Scientist: The target is a bacterial plasmid pRiA4b Orf3-like domain-containing protein, with this sequence: MILTLRVECVFGLHLENQCIRVIEIDEQMSLYDLHDAIQDAVGFDRDHPFAFFVANSASPFARRRWLTDAEGWDDQENYFRNTRLSDVYPLNRKHLYYLFDFGDDWTFEIRRGRRANPPEDRVRYPRVVSRTGPNPQQYPNIDGW

The starting design is a 63-residue minibinder: MKESLKEQLRRLKRLKELILEVYETDDGKIKYVVTIIGPRSKMTMTIPEKSALKLIEKMKASQ

The two are predicted to dock like this:
Amino acid sequence: MILTLRVECVFGLHLENQCIRVIEIDEQMSLYDLHDAIQDAVGFDRDHPFAFFVANSASPFARRRWLTDAEGWDDQENYFRNTRLSDVYPLNRKHLYYLFDFGDDWTFEIRRGRRANPPEDRVRYPRVVSRTGPNPQQYPNIDGW
Amino acid sequence: MKESLKEQLRRLKRLKELILEVYETDDGKIKYVVTIIGPRSKMTMTIPEKSALKLIEKMKASQ
Repeated sequence: MILTLRVECVFGLHLENQCIRVIEIDEQMSLYDLHDAIQDAVGFDRDHPFAFFVANSASPFARRRWLTDAEGWDDQENYFRNTRLSDVYPLNRKHLYYLFDFGDDWTFEIRRGRRANPPEDRVRYPRVVSRTGPNPQQYPNIDGW
Repeated sequence: MKESLKEQLRRLKRLKELILEVYETDDGKIKYVVTIIGPRSKMTMTIPEKSALKLIEKMKASQ
């Protein structure tokens, strides 16, 4: 089944404009695939660490449940590659968050639509079906600000 | 003088601590482990070497 995810950039050190991307993705795809889809949707380089957490809000004072298998020695990338979105959802009154770059704190709030749909013939997933606002500038140009 | 947006965000970043550790496993492999400590949560996870080197660069630039 195909999920509709409203991905909103809600924080980042250099964030200036609203940024919303609506992404359709198969629920059997992984957290790693979701990371790739978000990076493509906002035009970022995949050169920094990332993580996912579940919370009521993006506030640093909200309780965050990190999606991790990090009892120390396991490869966290394997966890992200092997954890399907169907393993994460449904969430009880909480949202999924994607954190990219632990220095700049690019934080994306992910809201799941109520309906899951069968995949459409000849459609490749994931895909961006709606874009609001420009891509955020990951590495701002001083003259361009 | 007005406080810059970067200075305001840096004060908010003081609500978290980043720790990067490097370990050698029994089979001679190197693991990079990051810990994020916030007001109401703590997360520890391994990251790939490429990501760890980028994080080191970012941590040095913030000094």

How does it sit?

Colleague: It lays strands and a helix against a site made mostly of loops. Binder Leu18, Val34, Ile36, Met45 and Leu55 gather around the target's Phe102, while binder Lys16 and Lys58 pair with nearby aspartates. All structures and binding changes here are computed predictions, not laboratory measurements.

Scientist: How would lysine in place of the binder's Arg40 and proline in place of its Lys58 change engagement with the target?

Colleague: Predicted engagement is far weaker, with no reliable pose. Arg40 rests on the target's Phe61, and Lys58 forms salt bridges with its Asp101 and Asp104. Proline removes that charge and may distort the helix, though either mutation could contribute.

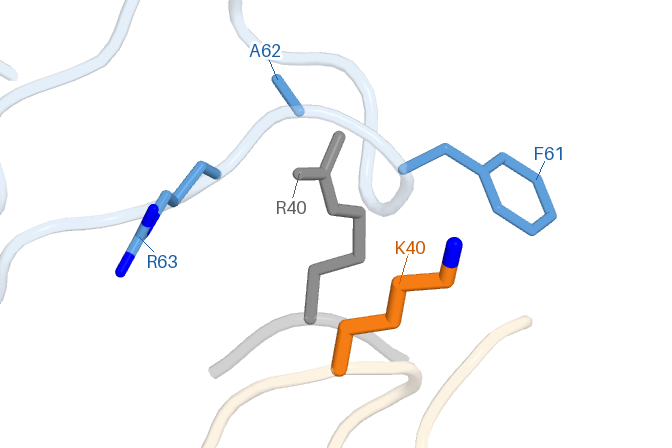
Lysine in place of Arg40, overlaid on the earlier pose near target Phe61 and Arg63, with the old side chain gray, the new orange and target residues blue. Here and below, any dashes link polar atoms that lie close in one sampled model; the description keeps to bonds found in a majority of the models.

Scientist: Take leucine in place of Glu3, aspartate in place of Leu12, glutamate in place of Gly38 and proline in place of Thr46. Is this mutant or the baseline, our best so far, predicted to bind more tightly?

Colleague: The mutant, so all four mutations carry forward. Glu38 adds a salt bridge to the target's Arg64. Pro46 trades threonine's hydrogen bonds to the target backbone for packing against its Trp73 and Gln76. Positions 3 and 12 make no steady contact. The new charge pair and packing plausibly help, but neither is isolated.

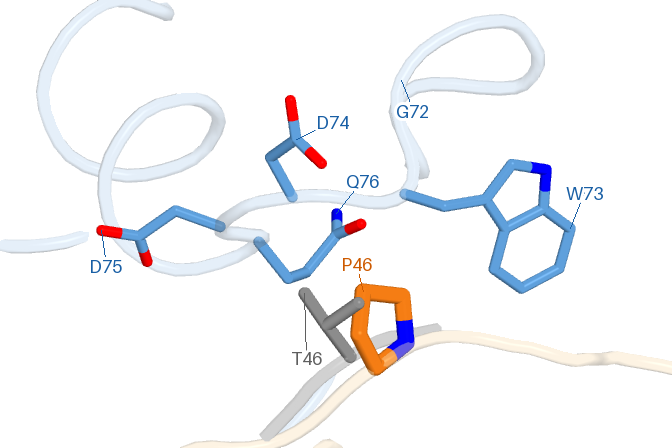
Proline in place of Thr46, beside target Trp73, Asp74 and Gln76.

Scientist: Help me understand how arginine in place of Leu18 and glutamate in place of Lys54 affect recognition.

Colleague: Modelled recognition suffers. Arg18 reaches the target's Asp105 and Phe102 backbone, but gives up leucine's packing on Phe102, and binder Lys16 loses its hydrogen bond there. Glu54 only grazes the target's His48, where lysine lay against both Asp47 and His48. The polar gains apparently don't repay the losses.

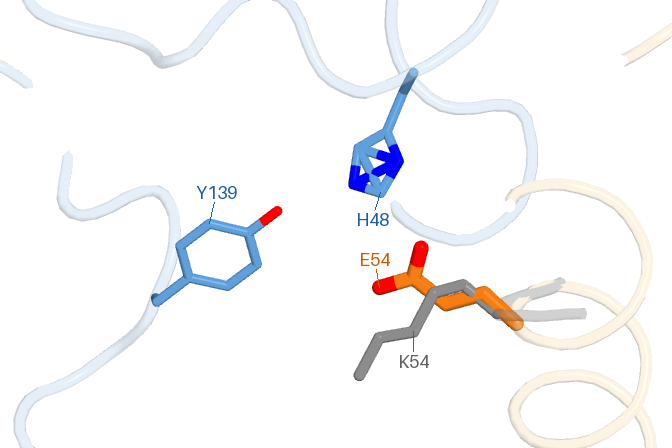
Glutamate in place of Lys54 near target His48, with the old binder overlaid on the new pose.

Scientist: Do leucine in place of Met43 and phenylalanine in place of Thr44 improve complementarity?

Colleague: No, predicted binding is much worse, and no convincing pose emerges. In the baseline, these strand residues meet the target's Trp66, Thr68 and Trp73. Branched leucine or bulky phenylalanine may fit that surface poorly.

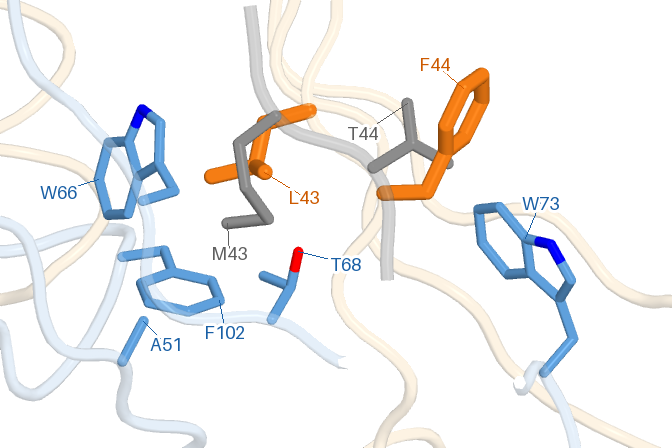
Leucine in place of Met43 and phenylalanine in place of Thr44, overlaid on the earlier pose near target Trp66, Thr68 and Trp73.

Scientist: What happens to engagement with lysine in place of Met1, lysine in place of Ile36, glutamate in place of Arg40 and methionine in place of Pro46?

Colleague: It is predicted to weaken greatly, and the pose shifts. Lys36 pairs with the target's Asp105 but leaves Phe102. Glu40 removes a like-charge encounter with target Arg63 but loses Phe61. Met46 lies along target residues 73 to 76, and position 1 remains marginal. Disrupting the nonpolar cluster around Phe102 may be the main cost.

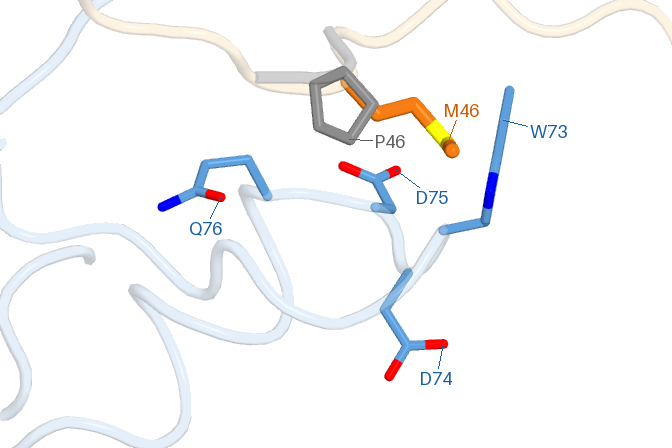
Methionine in place of Pro46, beside target Trp73, Asp74, Asp75 and Gln76.

Scientist: Compare the baseline with leucine in place of Ile36, aspartate in place of Glu38, arginine in place of Lys42 and arginine in place of Met45. Which should bind more tightly?

Colleague: The baseline, by a wide predicted margin; the mutant has no dependable pose. Ile36 and Met45 both touch the target's Phe102, where arginine would bring charge into nonpolar packing. Shorter Asp38 might also miss target Arg64, while Lys42 has little contact to lose.

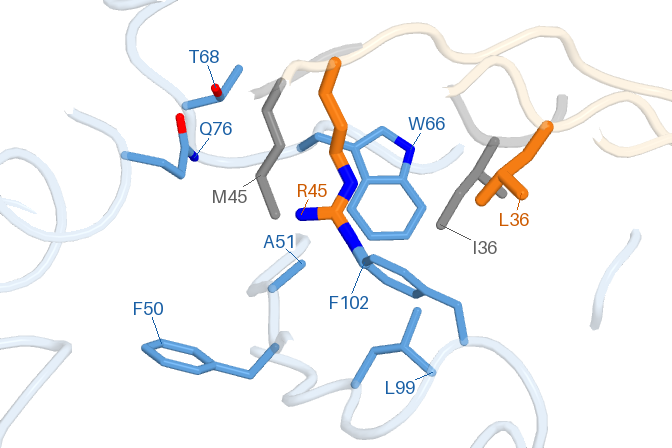
Arginine in place of Met45 and leucine in place of Ile36, near target Trp66, Gln76 and Phe102.

Scientist: How is recognition affected by histidine in place of Ser41 and threonine in place of Ile47?

Colleague: It suffers badly in the prediction, leaving the pose uncertain. Small Ser41 sits against the target's Arg64 and hydrogen-bonds to its Trp66, so histidine may crowd the spot. Threonine makes the loop's contact with target Pro49 more polar.

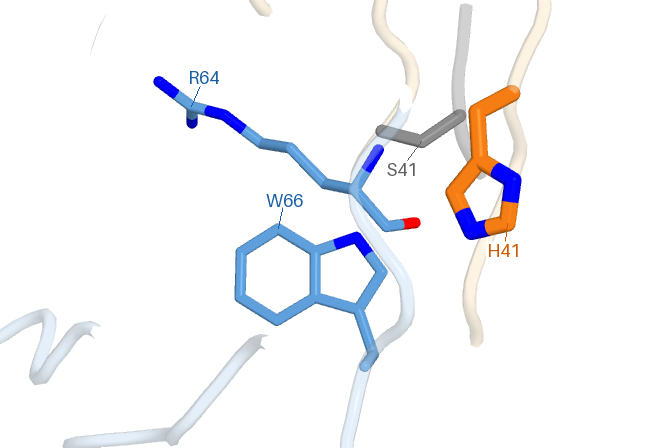
Histidine in place of Ser41, overlaid on the earlier pose near target Arg64 and Trp66.

Scientist: Is complementarity better with leucine in place of Lys13 and glutamine in place of Ile36?

Colleague: No, computed binding is far worse, without a trustworthy pose. Lys13 only brushes the target's Gly103 in the baseline, whereas Ile36 lies against its Phe102. That makes the polar glutamine the likelier cause.

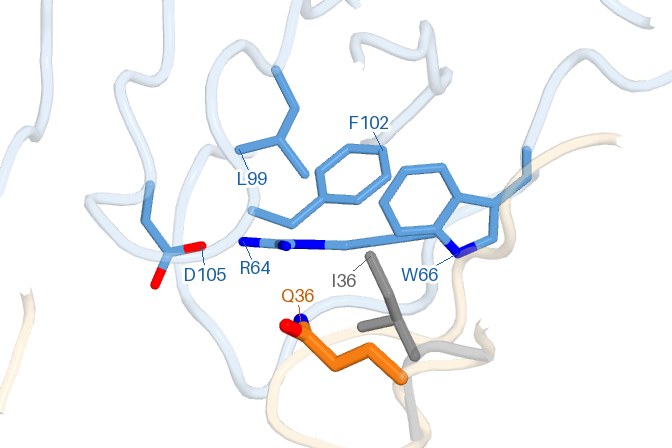
Glutamine in place of Ile36, overlaid on the earlier pose near target Trp66, Leu99 and Phe102.

Scientist: How would phenylalanine in place of Lys16, tryptophan in place of Lys42 and histidine in place of Pro46 change engagement?

Colleague: They weaken predicted engagement. Phe16 finds the target's Pro60 and Phe61, but sacrifices lysine's salt bridge to Asp105 and hydrogen bond to the Phe102 backbone. His46 trades packing for a backbone hydrogen bond with target Gln76, and Trp42 hardly touches anything. Losing the lysine anchor is one plausible reason.

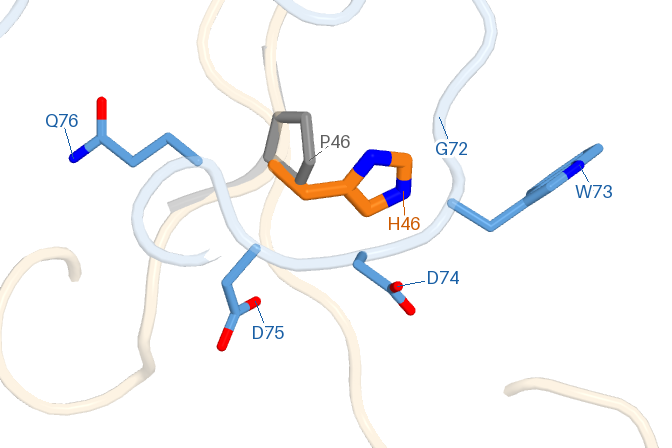
Histidine in place of Pro46, beside target Trp73 and Gln76.

Scientist: Which is expected to bind more tightly, the baseline or a mutant with glutamate in place of Lys42 and glycine in place of Lys58?

Colleague: The baseline, by far; the prediction cannot place the mutant reliably. Lys42 merely skims the target's Trp66. Glycine, however, removes Lys58's salt bridges to target Asp101 and Asp104 and may loosen the helix.

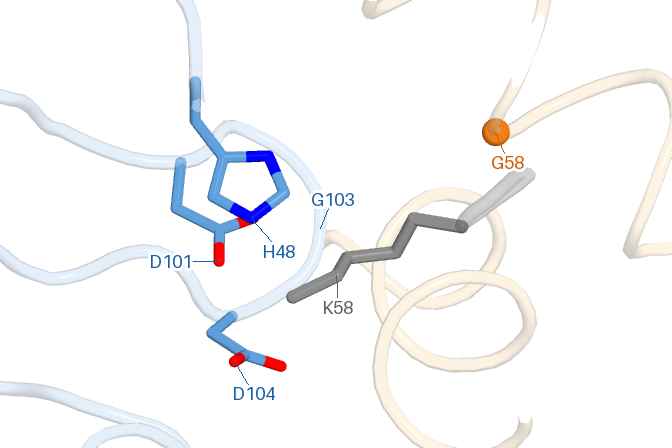
Glycine in place of Lys58, near target Asp101, Gly103 and Asp104.

Scientist: What do asparagine in place of Arg40 and leucine in place of Ser51 do for recognition?

Colleague: Predicted recognition improves, and both join the baseline. Arg40 sat near the target's similarly charged Arg63; neutral asparagine avoids that and hydrogen-bonds to the Phe61 backbone. On the helix, Leu51 extends serine's contact with target His48 and Pro49 to Asp47. Either could account for the gain.

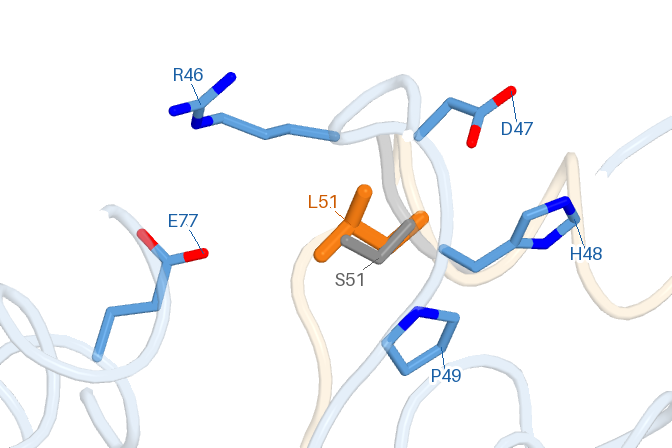
Leucine in place of Ser51, beside target Asp47, His48 and Pro49.

Scientist: Do phenylalanine in place of Leu15 and leucine in place of Ile36 improve the fit?

Colleague: No, modelled binding worsens sharply, with no credible pose. Leu15 rests in a loop against the target's Pro60 and Phe61, and Ile36 against its Phe102. Both stay nonpolar, so shape may be the issue.

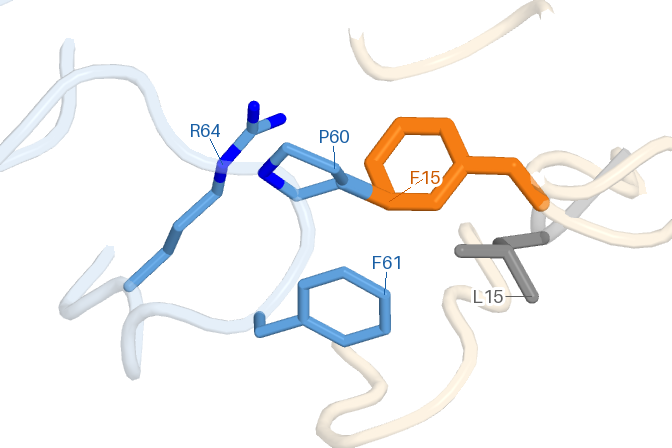
Phenylalanine in place of Leu15, near target Pro60, Phe61 and Arg64.

Scientist: How does engagement change with those same two mutations plus isoleucine in place of Leu18?

Colleague: It is again predicted to fall far below the baseline, with the pose unresolved. Leu18 also touches the target's Phe102, and changing its branching offers no rescue.

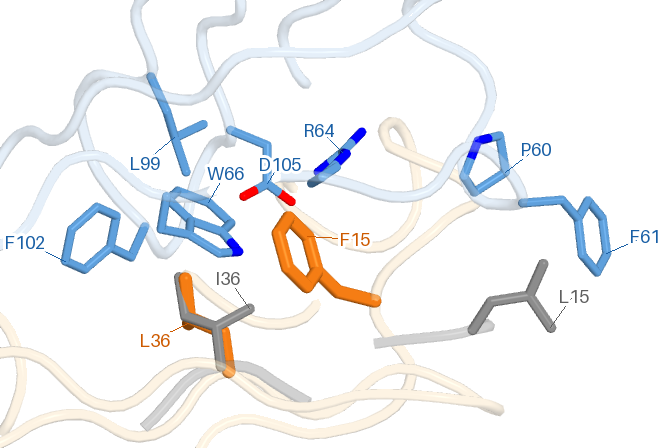
Phenylalanine in place of Leu15 and leucine in place of Ile36, overlaid on the earlier pose near target Phe61 and Phe102.

Scientist: Compare lysine in place of Glu7, phenylalanine in place of Leu15 and glutamate in place of Lys42 with the baseline. Which should bind more tightly?

Colleague: Neither; they look about equivalent in the prediction, so the baseline stays. Phe15 keeps leucine's contacts with target Pro60 and Phe61, while positions 7 and 42 contribute little contact. That tolerance points toward Leu36 and Gly58 as the trouble in the earlier pairs, though neither appears alone.

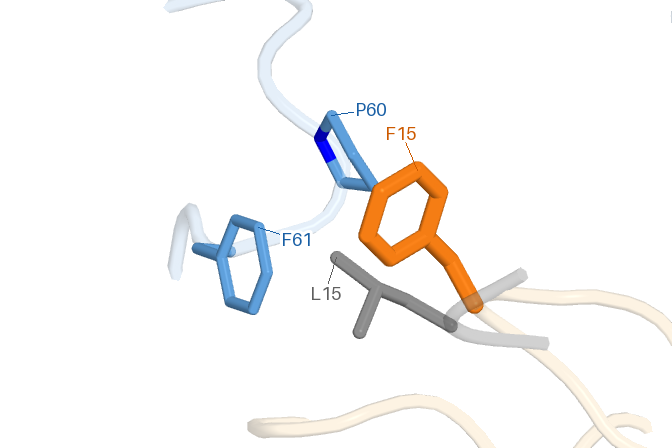
Phenylalanine in place of Leu15, beside target Pro60 and Phe61.

Scientist: Help me understand recognition with phenylalanine in place of Leu15, phenylalanine in place of Leu18, leucine in place of Lys31 and alanine in place of Leu55.

Colleague: Computed recognition suffers greatly. Phe15 and Phe18 still touch the target's Phe61 and Phe102, respectively. But Leu31 loses lysine's contact with target Trp73 and salt bridge to Asp74, and Ala55 no longer reaches target Pro49 or Phe102. Those two losses probably loosen both the strand and the helix.

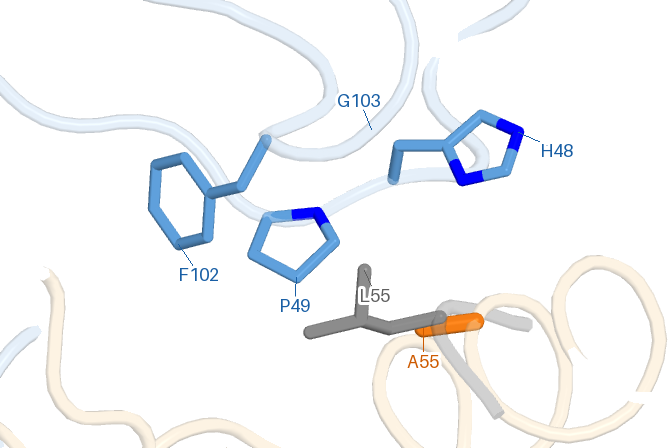
Alanine in place of Leu55, near target His48, Pro49 and Phe102.

Scientist: Does complementarity improve with serine in place of Glu38, glutamine in place of Met45, valine in place of Ile47 and aspartate in place of Leu55?

Colleague: No, predicted binding is much worse. Ser38 drops the salt bridge to target Arg64, while Val47 keeps its contact with target Pro49. Gln45 and Asp55 hydrogen-bond to the target's Phe50 backbone and His48, respectively, but both abandon Phe102. Again, polar contacts seem a poor exchange for that packing.

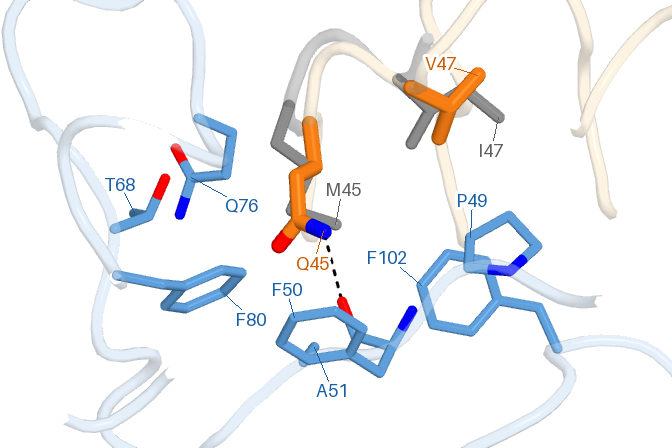
Glutamine in place of Met45 and valine in place of Ile47, near target Pro49, Phe50 and Phe102.

Scientist: How would threonine in place of Ser4, tryptophan in place of Arg11 and valine in place of Ile47 change engagement?

Colleague: They strengthen predicted engagement, and all three are kept. Trp11 lies against the target's Gly103, whose lack of a side chain may suit a flat ring. Arginine's hydrogen bond to that backbone goes, but binder Lys13 makes one and also pairs with target Asp105. Val47 still meets target Pro49, and Thr4 has no steady contact. The rearrangement around Gly103 may explain the gain.

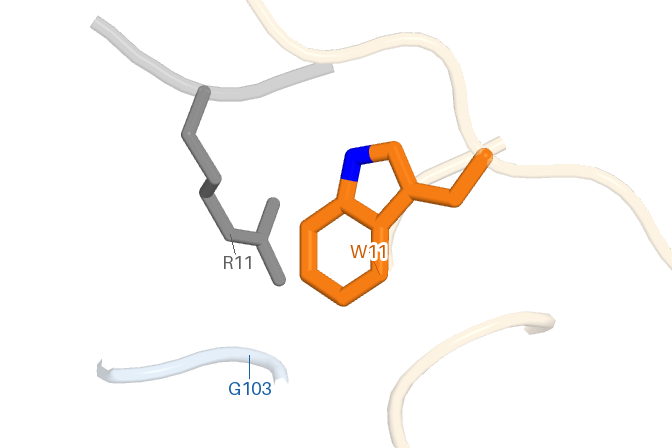
Tryptophan in place of Arg11 beside target Gly103, with the old binder overlaid on the new pose.

Scientist: Which design comes out best overall?

Colleague: That last mutant, with a confidently modelled interface and far better predicted binding than the start. Its sequence is: MKLTLKEQLRWDKRLKELILEVYETDDGKIKYVVTIIEPNSKMTMPVPEKLALKLIEKMKASQ

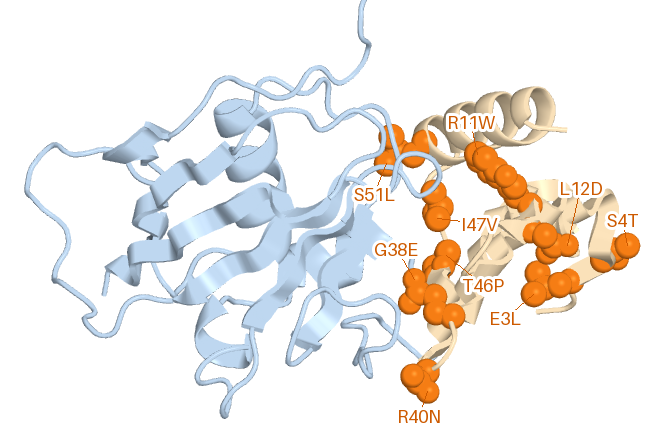
The final complex, with the target pale blue, the binder pale orange and side chains that differ from the start as orange spheres.

Scientist: So what does this target want from a binder?

Colleague: The predictions favor nonpolar packing around the target's Phe102, supplied by binder Leu18, Val34, Ile36, Met45 and Leu55. Around that, they favor lysines at binder positions 13, 16 and 58 facing the target's aspartates, and glutamate at 38 facing its Arg64. The best design also uses a small serine at 41, neutral asparagine at 40, and nonpolar contacts from its Trp11, Leu15, Met43, Pro46, Val47 and Leu51.

Since the mutations come in groups, individual roles remain inferences. Still, the predictions argue against polar or much smaller side chains in the Phe102 cluster, against removing the Lys16 or Lys58 salt bridges, and against replacing Ile36, even with leucine.